# Substitutions in an antibody Fv against a RelE/ParE family toxin

The starting design is an antibody Fv with no reliably predicted position on its target, a bacterial RelE/ParE family toxin from a type II toxin-antitoxin system. All structures, and the effect of every substitution, are computed rather than measured.

Target sequence: MIYQVKITPFANRASKKFSPEVKKAAKAALKELAKNPYLGKELQAELSGFWSYKFLRYRIIFKADTQKKAVIVWAVGHRRDIYEAFGGHLLSLSSED

Starting design: VH: QVQLQESGPGLVKPSETLSLTCTVSGFSVRSTIIHWVRQAPGKGLEWLGVIDSNRETTYNTPFTSRLTISVDTSKNQFSLKLSSVTAADTAVYYCARETFLVFDHWGQGTLVTVSS VL: EIVLTQSPDFQSVTPKEKVTITCRASQSVYFIVHWYQQKPDQSPKLLIKHGTELASGIPSRFSGSGSGTDFTLTINSLEAEDAATYYCQQALSYPLTFGQGTKLEIK

In silico complex, binder last:
Amino acid sequence: MIYQVKITPFANRASKKFSPEVKKAAKAALKELAKNPYLGKELQAELSGFWSYKFLRYRIIFKADTQKKAVIVWAVGHRRDIYEAFGGHLLSLSSED
Amino acid sequence: QVQLQESGPGLVKPSETLSLTCTVSGFSVRSTIIHWVRQAPGKGLEWLGVIDSNRETTYNTPFTSRLTISVDTSKNQFSLKLSSVTAADTAVYYCARETFLVFDHWGQGTLVTVSS
Amino acid sequence: EIVLTQSPDFQSVTPKEKVTITCRASQSVYFIVHWYQQKPDQSPKLLIKHGTELASGIPSRFSGSGSGTDFTLTINSLEAEDAATYYCQQALSYPLTFGQGTKLEIK
């Protein structure tokens, strides 16, 4: 069972700055999420319903639509950039590195 | 204390170029994503385009040949130029900041009238 | 291009009543729909983000629901200051698009 991956303009713009090595790792991470979106970690509180998937020192922030079989990638970036963008909501993920 | 303020001439003659600036404060210009949206009198909202944090632009299809969006980081200013204007370009023009796909802050808007 | 069609275009409503505004997308936008309120002579103001999330400072009488192609903005007990035009907006793909707007007036 394969989910379709949809990447938002925000996530796409962030990925343009990635090195070739990071881009390759990100593609591999997205392929794994397409197979099983539950490989990520569900976020809490104000971010309930969003999920985080770690690759290298980077994070994919996404939401799965199980009825439409789609993974919607909200953000992708280095964990520090994601932490800044989400105002500290990902502190627990940062400490689990 | 995020603020955006549009400015420019209120009247532009047909066939000329409309030039606007959006002056920003309260956040970093370098990482900022700014959209331009316009609204003709009594009409709905129309997305014109965006300049992203990589300084790359995307324009709505009808405007690709006439629209230029740019940024001057030393002045904390974003700019819009629309060439070859007609009466159909009469509108209130807004700049808006994007955060996570959402326009969370808008300027007050500036009316531009295209008239002979 | 993803077309958003709102319904109704216009509604005259009595204070304290429940108001429902719909937004239908020409193709699935999943949950990447936002709602804006615009009062006369003012800039648009964010109400609902990502389909259902209430924006900061917005009264709890406003709520959003839906996913995919069908979205709803609800005002549970209308107040006089809610007289405005409401727009839905999709941000899944460029070009970004808005619904045509729904104008609410108070009887």

Residues are numbered sequentially along each chain, not by an antibody convention, and the binder's are labelled heavy or light. Each design is made from and compared with the parent sequence, meaning the best one up to that point.

## Heavy E56D and T58D

The first design shortens a glutamate and replaces a threonine in CDR-H2, putting aspartate at both positions. With the starting Fv unplaced, neither old residue has a known partner. Predicted affinity falls, and the parent sequence is kept. The variant also lacks a dependable pose, so contacts cannot explain the loss.

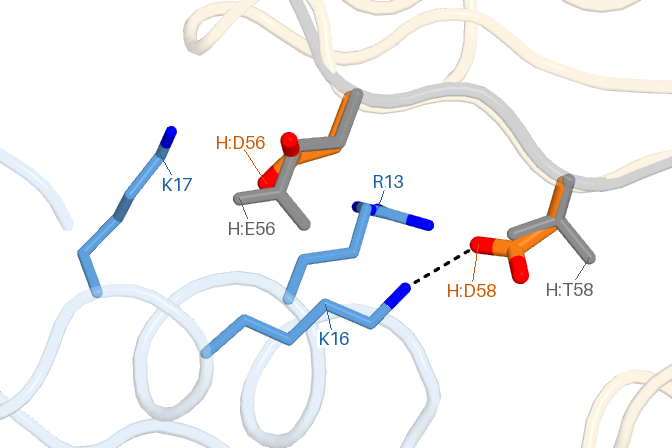
Heavy E56D and T58D near target R13, K16 and K17, with the old binder laid onto the new pose, old side chains in gray, new ones in orange and target residues in blue. Dashes in these pictures mark polar contacts in a single prediction; only those that persist from model to model count as bonds in the text.

## Heavy T99S

This substitution removes a methyl group from heavy T99, a CDR-H3 residue whose contacts are unknown. Predicted binding is essentially unchanged. The placement remains uncertain, and threonine stays.

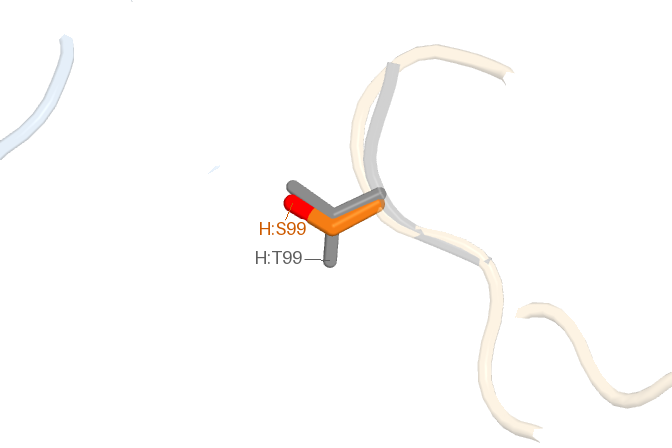
Heavy T99S, with the old binder laid onto the new pose and no target residue near enough to draw.

## Light Y30W

Light Y30 in CDR-L1, which has no assignable partner, becomes the larger tryptophan. The design underperforms in silico and is dropped. Neither version settles on the target, leaving the cause open.

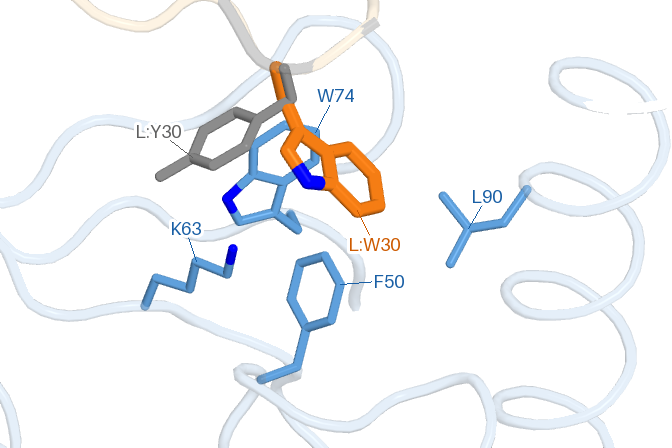
Light Y30W with target F50, K63, W74 and L90, the old binder overlaid on the new pose.

## Heavy E56D and E98V

Heavy E56D is now paired with a change from acid to hydrophobic valine in CDR-H3. What the original glutamates touch is unknown. The pair is predicted to weaken binding and is not kept. There is still no trustworthy interface, and neither substitution can be singled out.

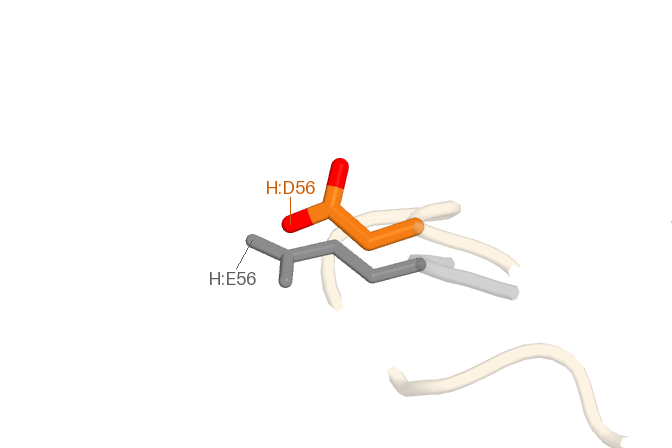
Heavy E56D, with the old binder laid onto the new pose and no target residue within drawing range.

## Heavy I34W, N54D and L101P with light E53T

This design alters all three heavy-chain CDRs and CDR-L2, at positions without established contacts. The result is a predicted loss, so the starting design remains the parent sequence. The pose is again unresolved. A bulky tryptophan or a backbone-restricting proline could distort a loop, but any of the four substitutions might be responsible.

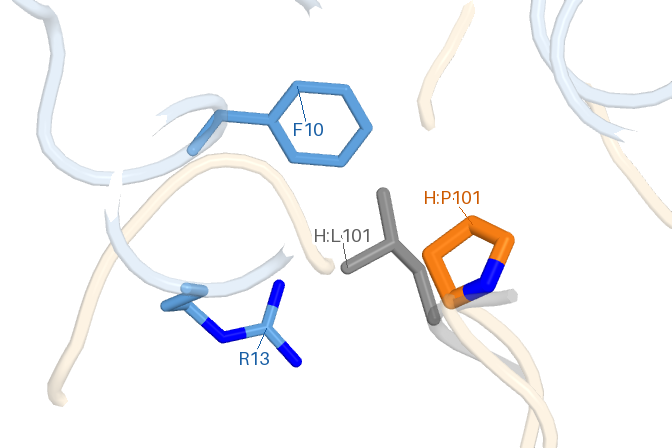
Heavy L101P beside target F10 and R13, the old binder overlaid on the new pose.

## Light I32V and E53T

Light I32 in CDR-L1 loses one carbon, while light E53 in CDR-L2 becomes a shorter, neutral threonine. Neither old residue can be placed against the target. Predicted affinity rises, and both substitutions enter the parent sequence.

The Fv now takes up a defined position, with light V32 resting against target W74 and light T53 making no consistent contact. The smaller valine may let CDR-L1 fit against the indole ring, although removing the charge at light 53 could also contribute.

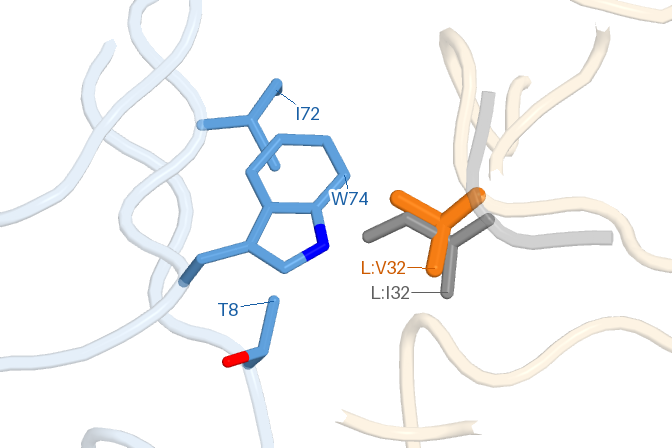
Light I32V with target T8, I72 and W74.

## Heavy S31R and light F31W

Heavy S31 in CDR-H1 has no lasting contact with the target, and light F31 in CDR-L1 lies against target K63 and D65. Changing them to arginine and tryptophan, respectively, is predicted to strengthen binding. Both are carried forward.

Heavy R31 forms salt bridges with target D81 and E84. Light W31 keeps the phenylalanine's contacts and extends to target A64 and W74. Elsewhere, heavy N54 gains a hydrogen bond to the backbone of target R13. A long cation reaching an acidic patch and a broader ring covering more surface are both plausible sources of the gain, and this design does not separate them.

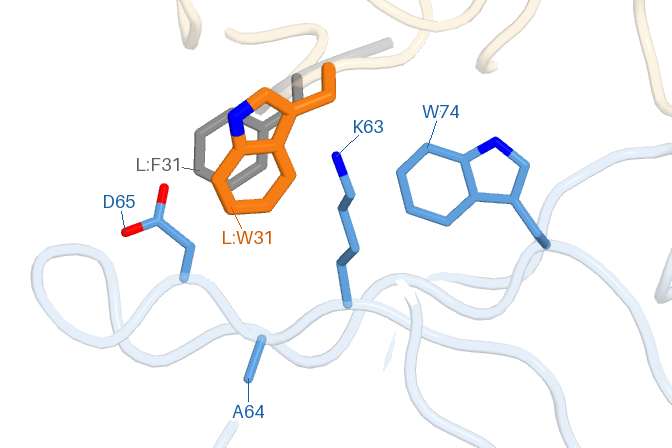
Light F31W with target K63, A64, D65 and W74.

## Heavy R31S and light V32I

Two positions revert to their starting residues: heavy R31, which pairs with target D81 and E84, and light V32, which touches target W74. The combination is predicted to be harmful, and the parent sequence stands.

Heavy S31 holds no steady contact, whereas light I32 still meets target W74. The missing salt bridges are the most visible explanation, but a poorer fit of isoleucine cannot be excluded.

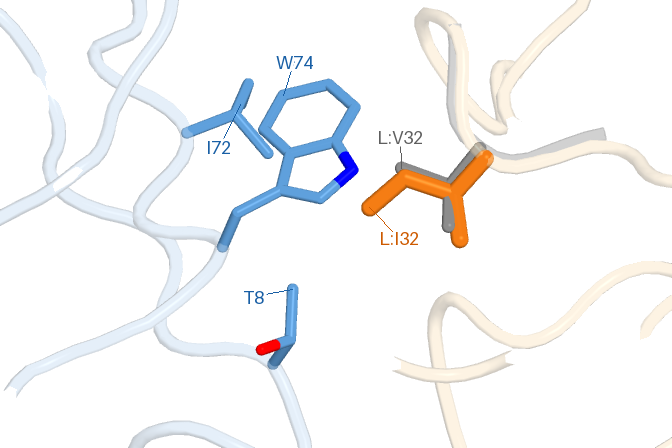
Light V32I with target T8, I72 and W74.

## Light W31Y

Tyrosine replaces light W31, whose indole spans target K63, A64, D65 and W74. Predicted affinity falls, so tryptophan is retained.

Light Y31 reaches only target K63 and D65, as phenylalanine did. Heavy F100 also loses contact with target F10, and light H50 loses its hydrogen bond to target W74, although heavy D52 gains a salt bridge with target R13. This single substitution suggests that the larger ring matters both for the surface it covers and for how the other loops are seated.

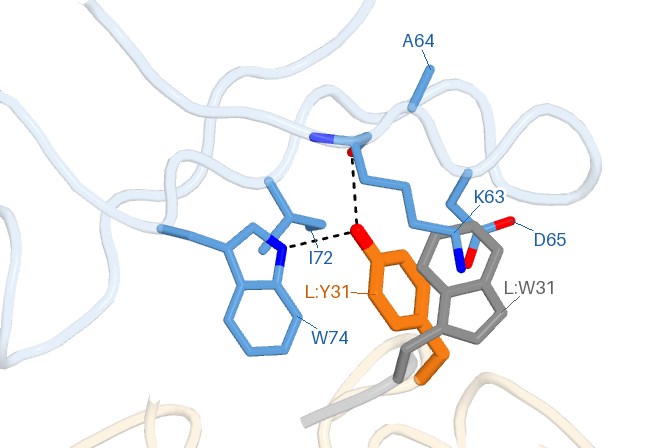
Light W31Y with target K63, A64, D65, I72 and W74.

## Heavy L101F

Heavy L101 in CDR-H3 nestles among target T8, F10 and W74. With phenylalanine in its place, the design underperforms the parent sequence in silico and is set aside.

The new ring keeps target F10 and W74, gives up T8 and reaches F50 and F86. Its neighbour, heavy F100, leaves target F10 and F50 for E46 and L47. Target F10 also loses heavy I33 and gains heavy E98. The extra bulk appears to displace an aromatic residue that already serves this hydrophobic patch, so wider contact at one position need not improve the whole interface.

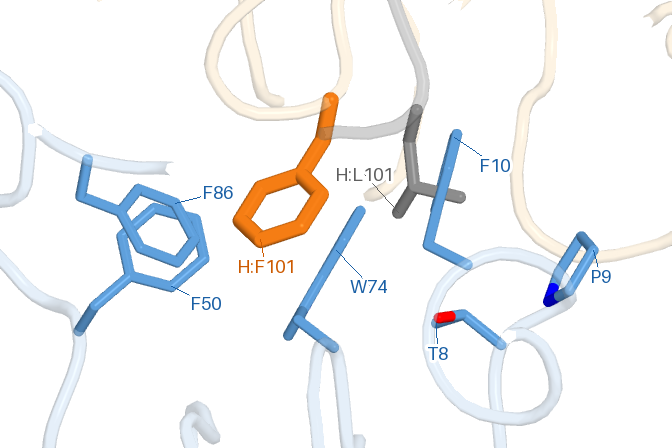
Heavy L101F among target T8, P9, F10, F50, W74 and F86.

## Heavy R31Q and D52E with light Y30S and Y94W

In the parent sequence, heavy R31 pairs with target D81 and E84, and heavy D52 lies against target R13. Light Y30 covers target K6, D65, K68, A70 and I72, while light Y94 in CDR-L3 rests on target P9 and hydrogen-bonds to R13. Replacing all four brings a large predicted loss, and none is kept.

The Fv can no longer be placed reliably. Glutamine removes a positive charge, glutamate lengthens an acid, serine removes a broad ring, and tryptophan lacks the tyrosine hydroxyl. Several supports may fail together, with the share of each unknown.

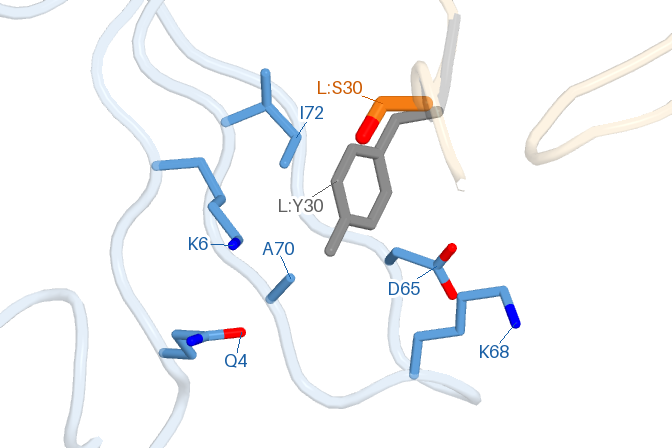
Light Y30S laid onto the earlier pose, with target Q4, K6, D65, K68, A70 and I72.

## Light S93E

Light S93 in CDR-L3, which only grazes target P9, becomes glutamate. The substitution is predicted to be harmless but offers no clear benefit, and serine stays. Light E93 makes the same marginal contact, suggesting that its charge finds no useful partner.

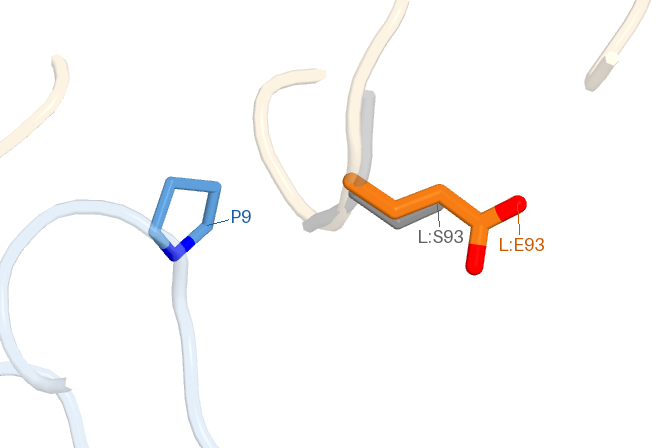
Light S93E beside target P9.

## Light S93F

The same serine at the fringe of target P9 now becomes phenylalanine. Predicted affinity falls sharply, and the design is discarded.

No dependable pose remains to show why. Since flexible, polar glutamate is tolerated, a rigid hydrophobic ring may crowd the interface or reshape CDR-L3. A position that makes little contact can still be restrictive.

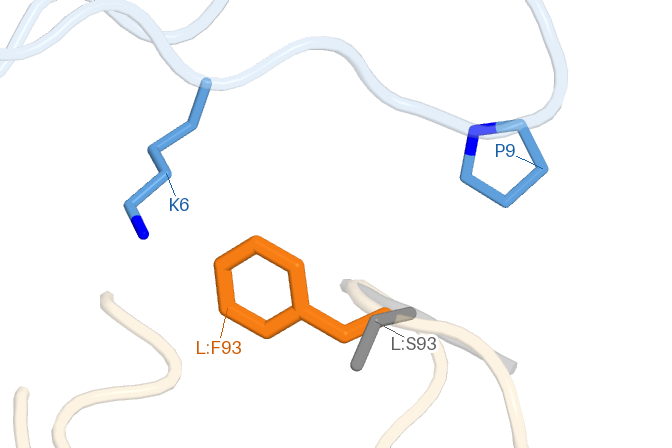
Light S93F with target K6 and P9.

## Heavy E98G and light T53Q

Heavy E98 forms a salt bridge with target R13, and light T53 brushes target E46 in the current parent sequence. Substituting glycine and glutamine is predicted to weaken binding greatly, so neither is adopted.

The complex loses its defined arrangement. Glycine removes a partner for target R13 and may loosen CDR-H3, which makes it the likelier cause, although the light-chain substitution is not tested alone.

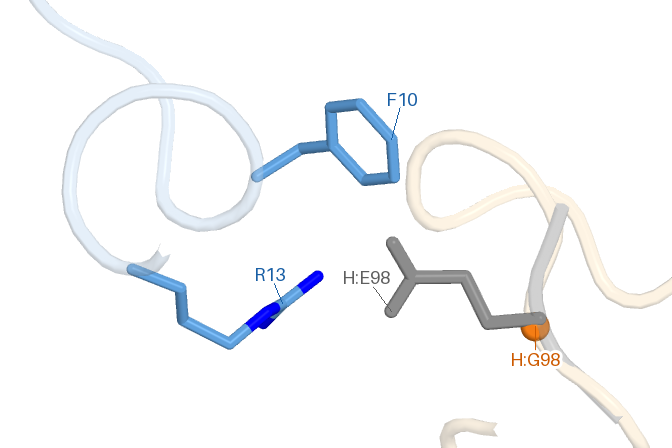
Heavy E98G laid onto the earlier pose, with target F10 and R13.

## Heavy L101T and light Y30R

Threonine replaces heavy L101, which contacts target T8, F10 and W74. Arginine replaces light Y30, which lies across target K6, D65, K68, A70 and I72. The design underperforms by a wide margin in silico, leaving the parent sequence unchanged.

Its placement is too uncertain to assign new contacts. Threonine probably offers too little nonpolar surface to the target's aromatic residues, and arginine may be repelled by target K6 and K68. Either or both could account for the result.

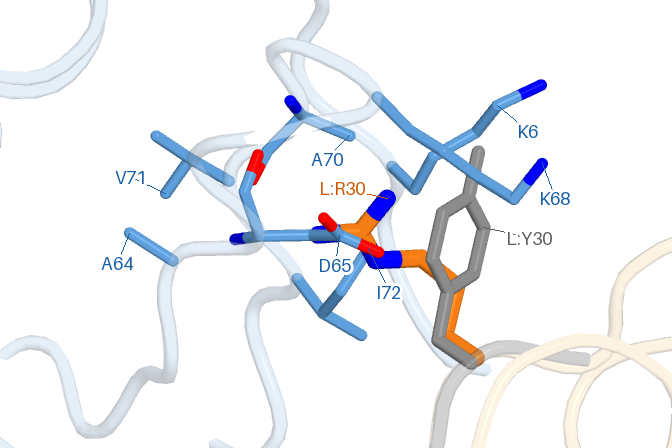
Light Y30R laid onto the earlier pose, with target K6, A64, D65, K68, A70, V71 and I72.

## Heavy N54D

Heavy N54 in CDR-H2 hydrogen-bonds to the backbone of target R13 and leans on target K17. Exchanging its amide for a carboxylate is predicted to be helpful, and this design becomes the parent sequence.

Heavy D54 gives up the backbone hydrogen bond but stays against target K17, now with a salt bridge. Adding a complementary charge with almost no change in shape likely explains the gain. The same substitution appeared in an earlier losing group, where its own effect could not be read.

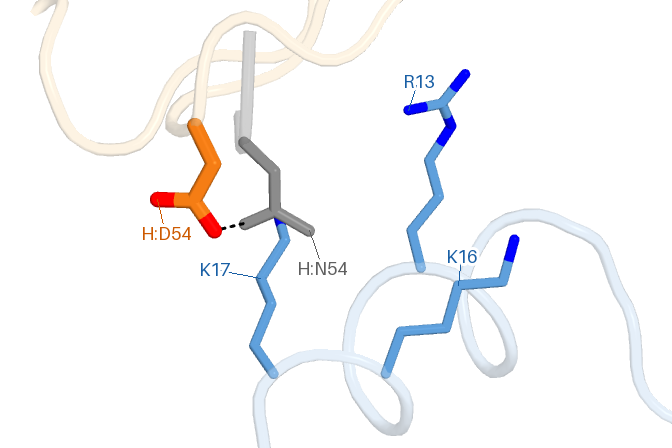
Heavy N54D with target R13, K16 and K17.

## Heavy E56D, T58D and R97M with light A91S

Heavy E56 has a backbone hydrogen bond with target R13 and a salt bridge with K16, while heavy T58 only skims target R13. Heavy R97 has no consistent target contact, and light A91 just reaches target P9. Together the four substitutions give a predicted gain, and all are kept.

Heavy D56 preserves the glutamate's interactions and adds a salt bridge to target R13, which heavy D58 also pairs with. Heavy M97 still has no steady partner, and light S91 lightly touches target T8 and P9. Elsewhere, heavy V50 comes against target R13, light H50 trades its hydrogen bond to target W74 for packing, and heavy R31 loses its bridge to target E84.

Closer charge pairing around target R13 is a plausible reason, though heavy R97M and light A91S may contribute. The same aspartate pair lowered predicted affinity in the unplaced starting design, so its value may depend on CDR-H2 already facing these basic residues.

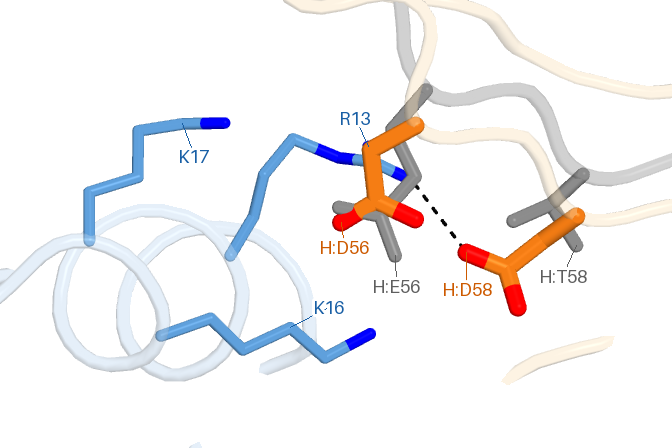
Heavy E56D and T58D with target R13, K16 and K17.

## The resulting sequence

That last design is the best overall. It carries heavy S31R, N54D, E56D, T58D and R97M with light F31W, I32V, E53T and A91S. It far outperforms the starting design in silico, and its interface is predicted with confidence.

Final design: VH: QVQLQESGPGLVKPSETLSLTCTVSGFSVRRTIIHWVRQAPGKGLEWLGVIDSDRDTDYNTPFTSRLTISVDTSKNQFSLKLSSVTAADTAVYYCAMETFLVFDHWGQGTLVTVSS VL: EIVLTQSPDFQSVTPKEKVTITCRASQSVYWVVHWYQQKPDQSPKLLIKHGTTLASGIPSRFSGSGSGTDFTLTINSLEAEDAATYYCQQSLSYPLTFGQGTKLEIK

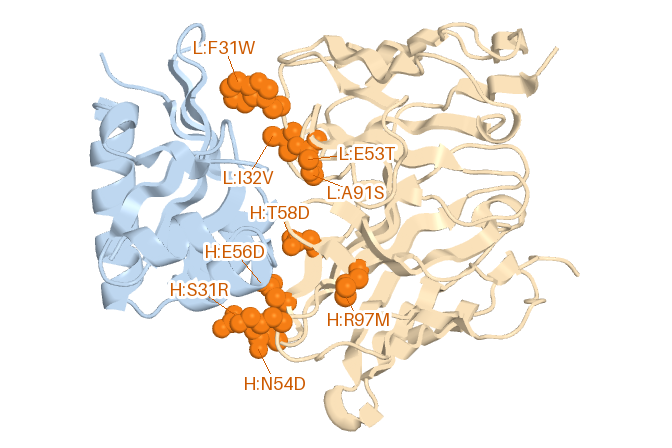
The whole final complex, with the target in pale blue, the binder in pale orange and side chains that differ from the start as orange spheres.

## What this target wants from a binder

The predictions favor short acidic side chains opposite the helical face bearing target R13, K16 and K17. Aspartates at heavy 52, 54, 56 and 58 supply the salt bridges, with heavy D54 supported by a single-substitution comparison. Light Y94 adds a hydrogen bond to target R13 while resting on P9. Opposite target D81 the preferred charge appears to reverse, and heavy R31 provides it.

The target's aromatic patch is best served in these models by closely fitted hydrophobic residues. Heavy F100 covers target F10, F50, W74, A75 and F86, and heavy L101 fits against target T8, F10 and W74. Heavy I33 and E98 also meet target F10, while light V32 and H50 adjoin target W74. Along the target's strands, the predictions favor broad rings in CDR-L1: tyrosine at light 30, among target K6, D65, K68, A70 and I72, and tryptophan at light 31, reaching from target K63 to W74.

Single substitutions argue against tyrosine at light 31, phenylalanine at heavy 101 and especially phenylalanine at light 93. Less directly, since the evidence comes from combined substitutions, the predictions disfavor removing the ring at light 30, making heavy 101 small and polar, or stripping the charge from heavy 31 or 98.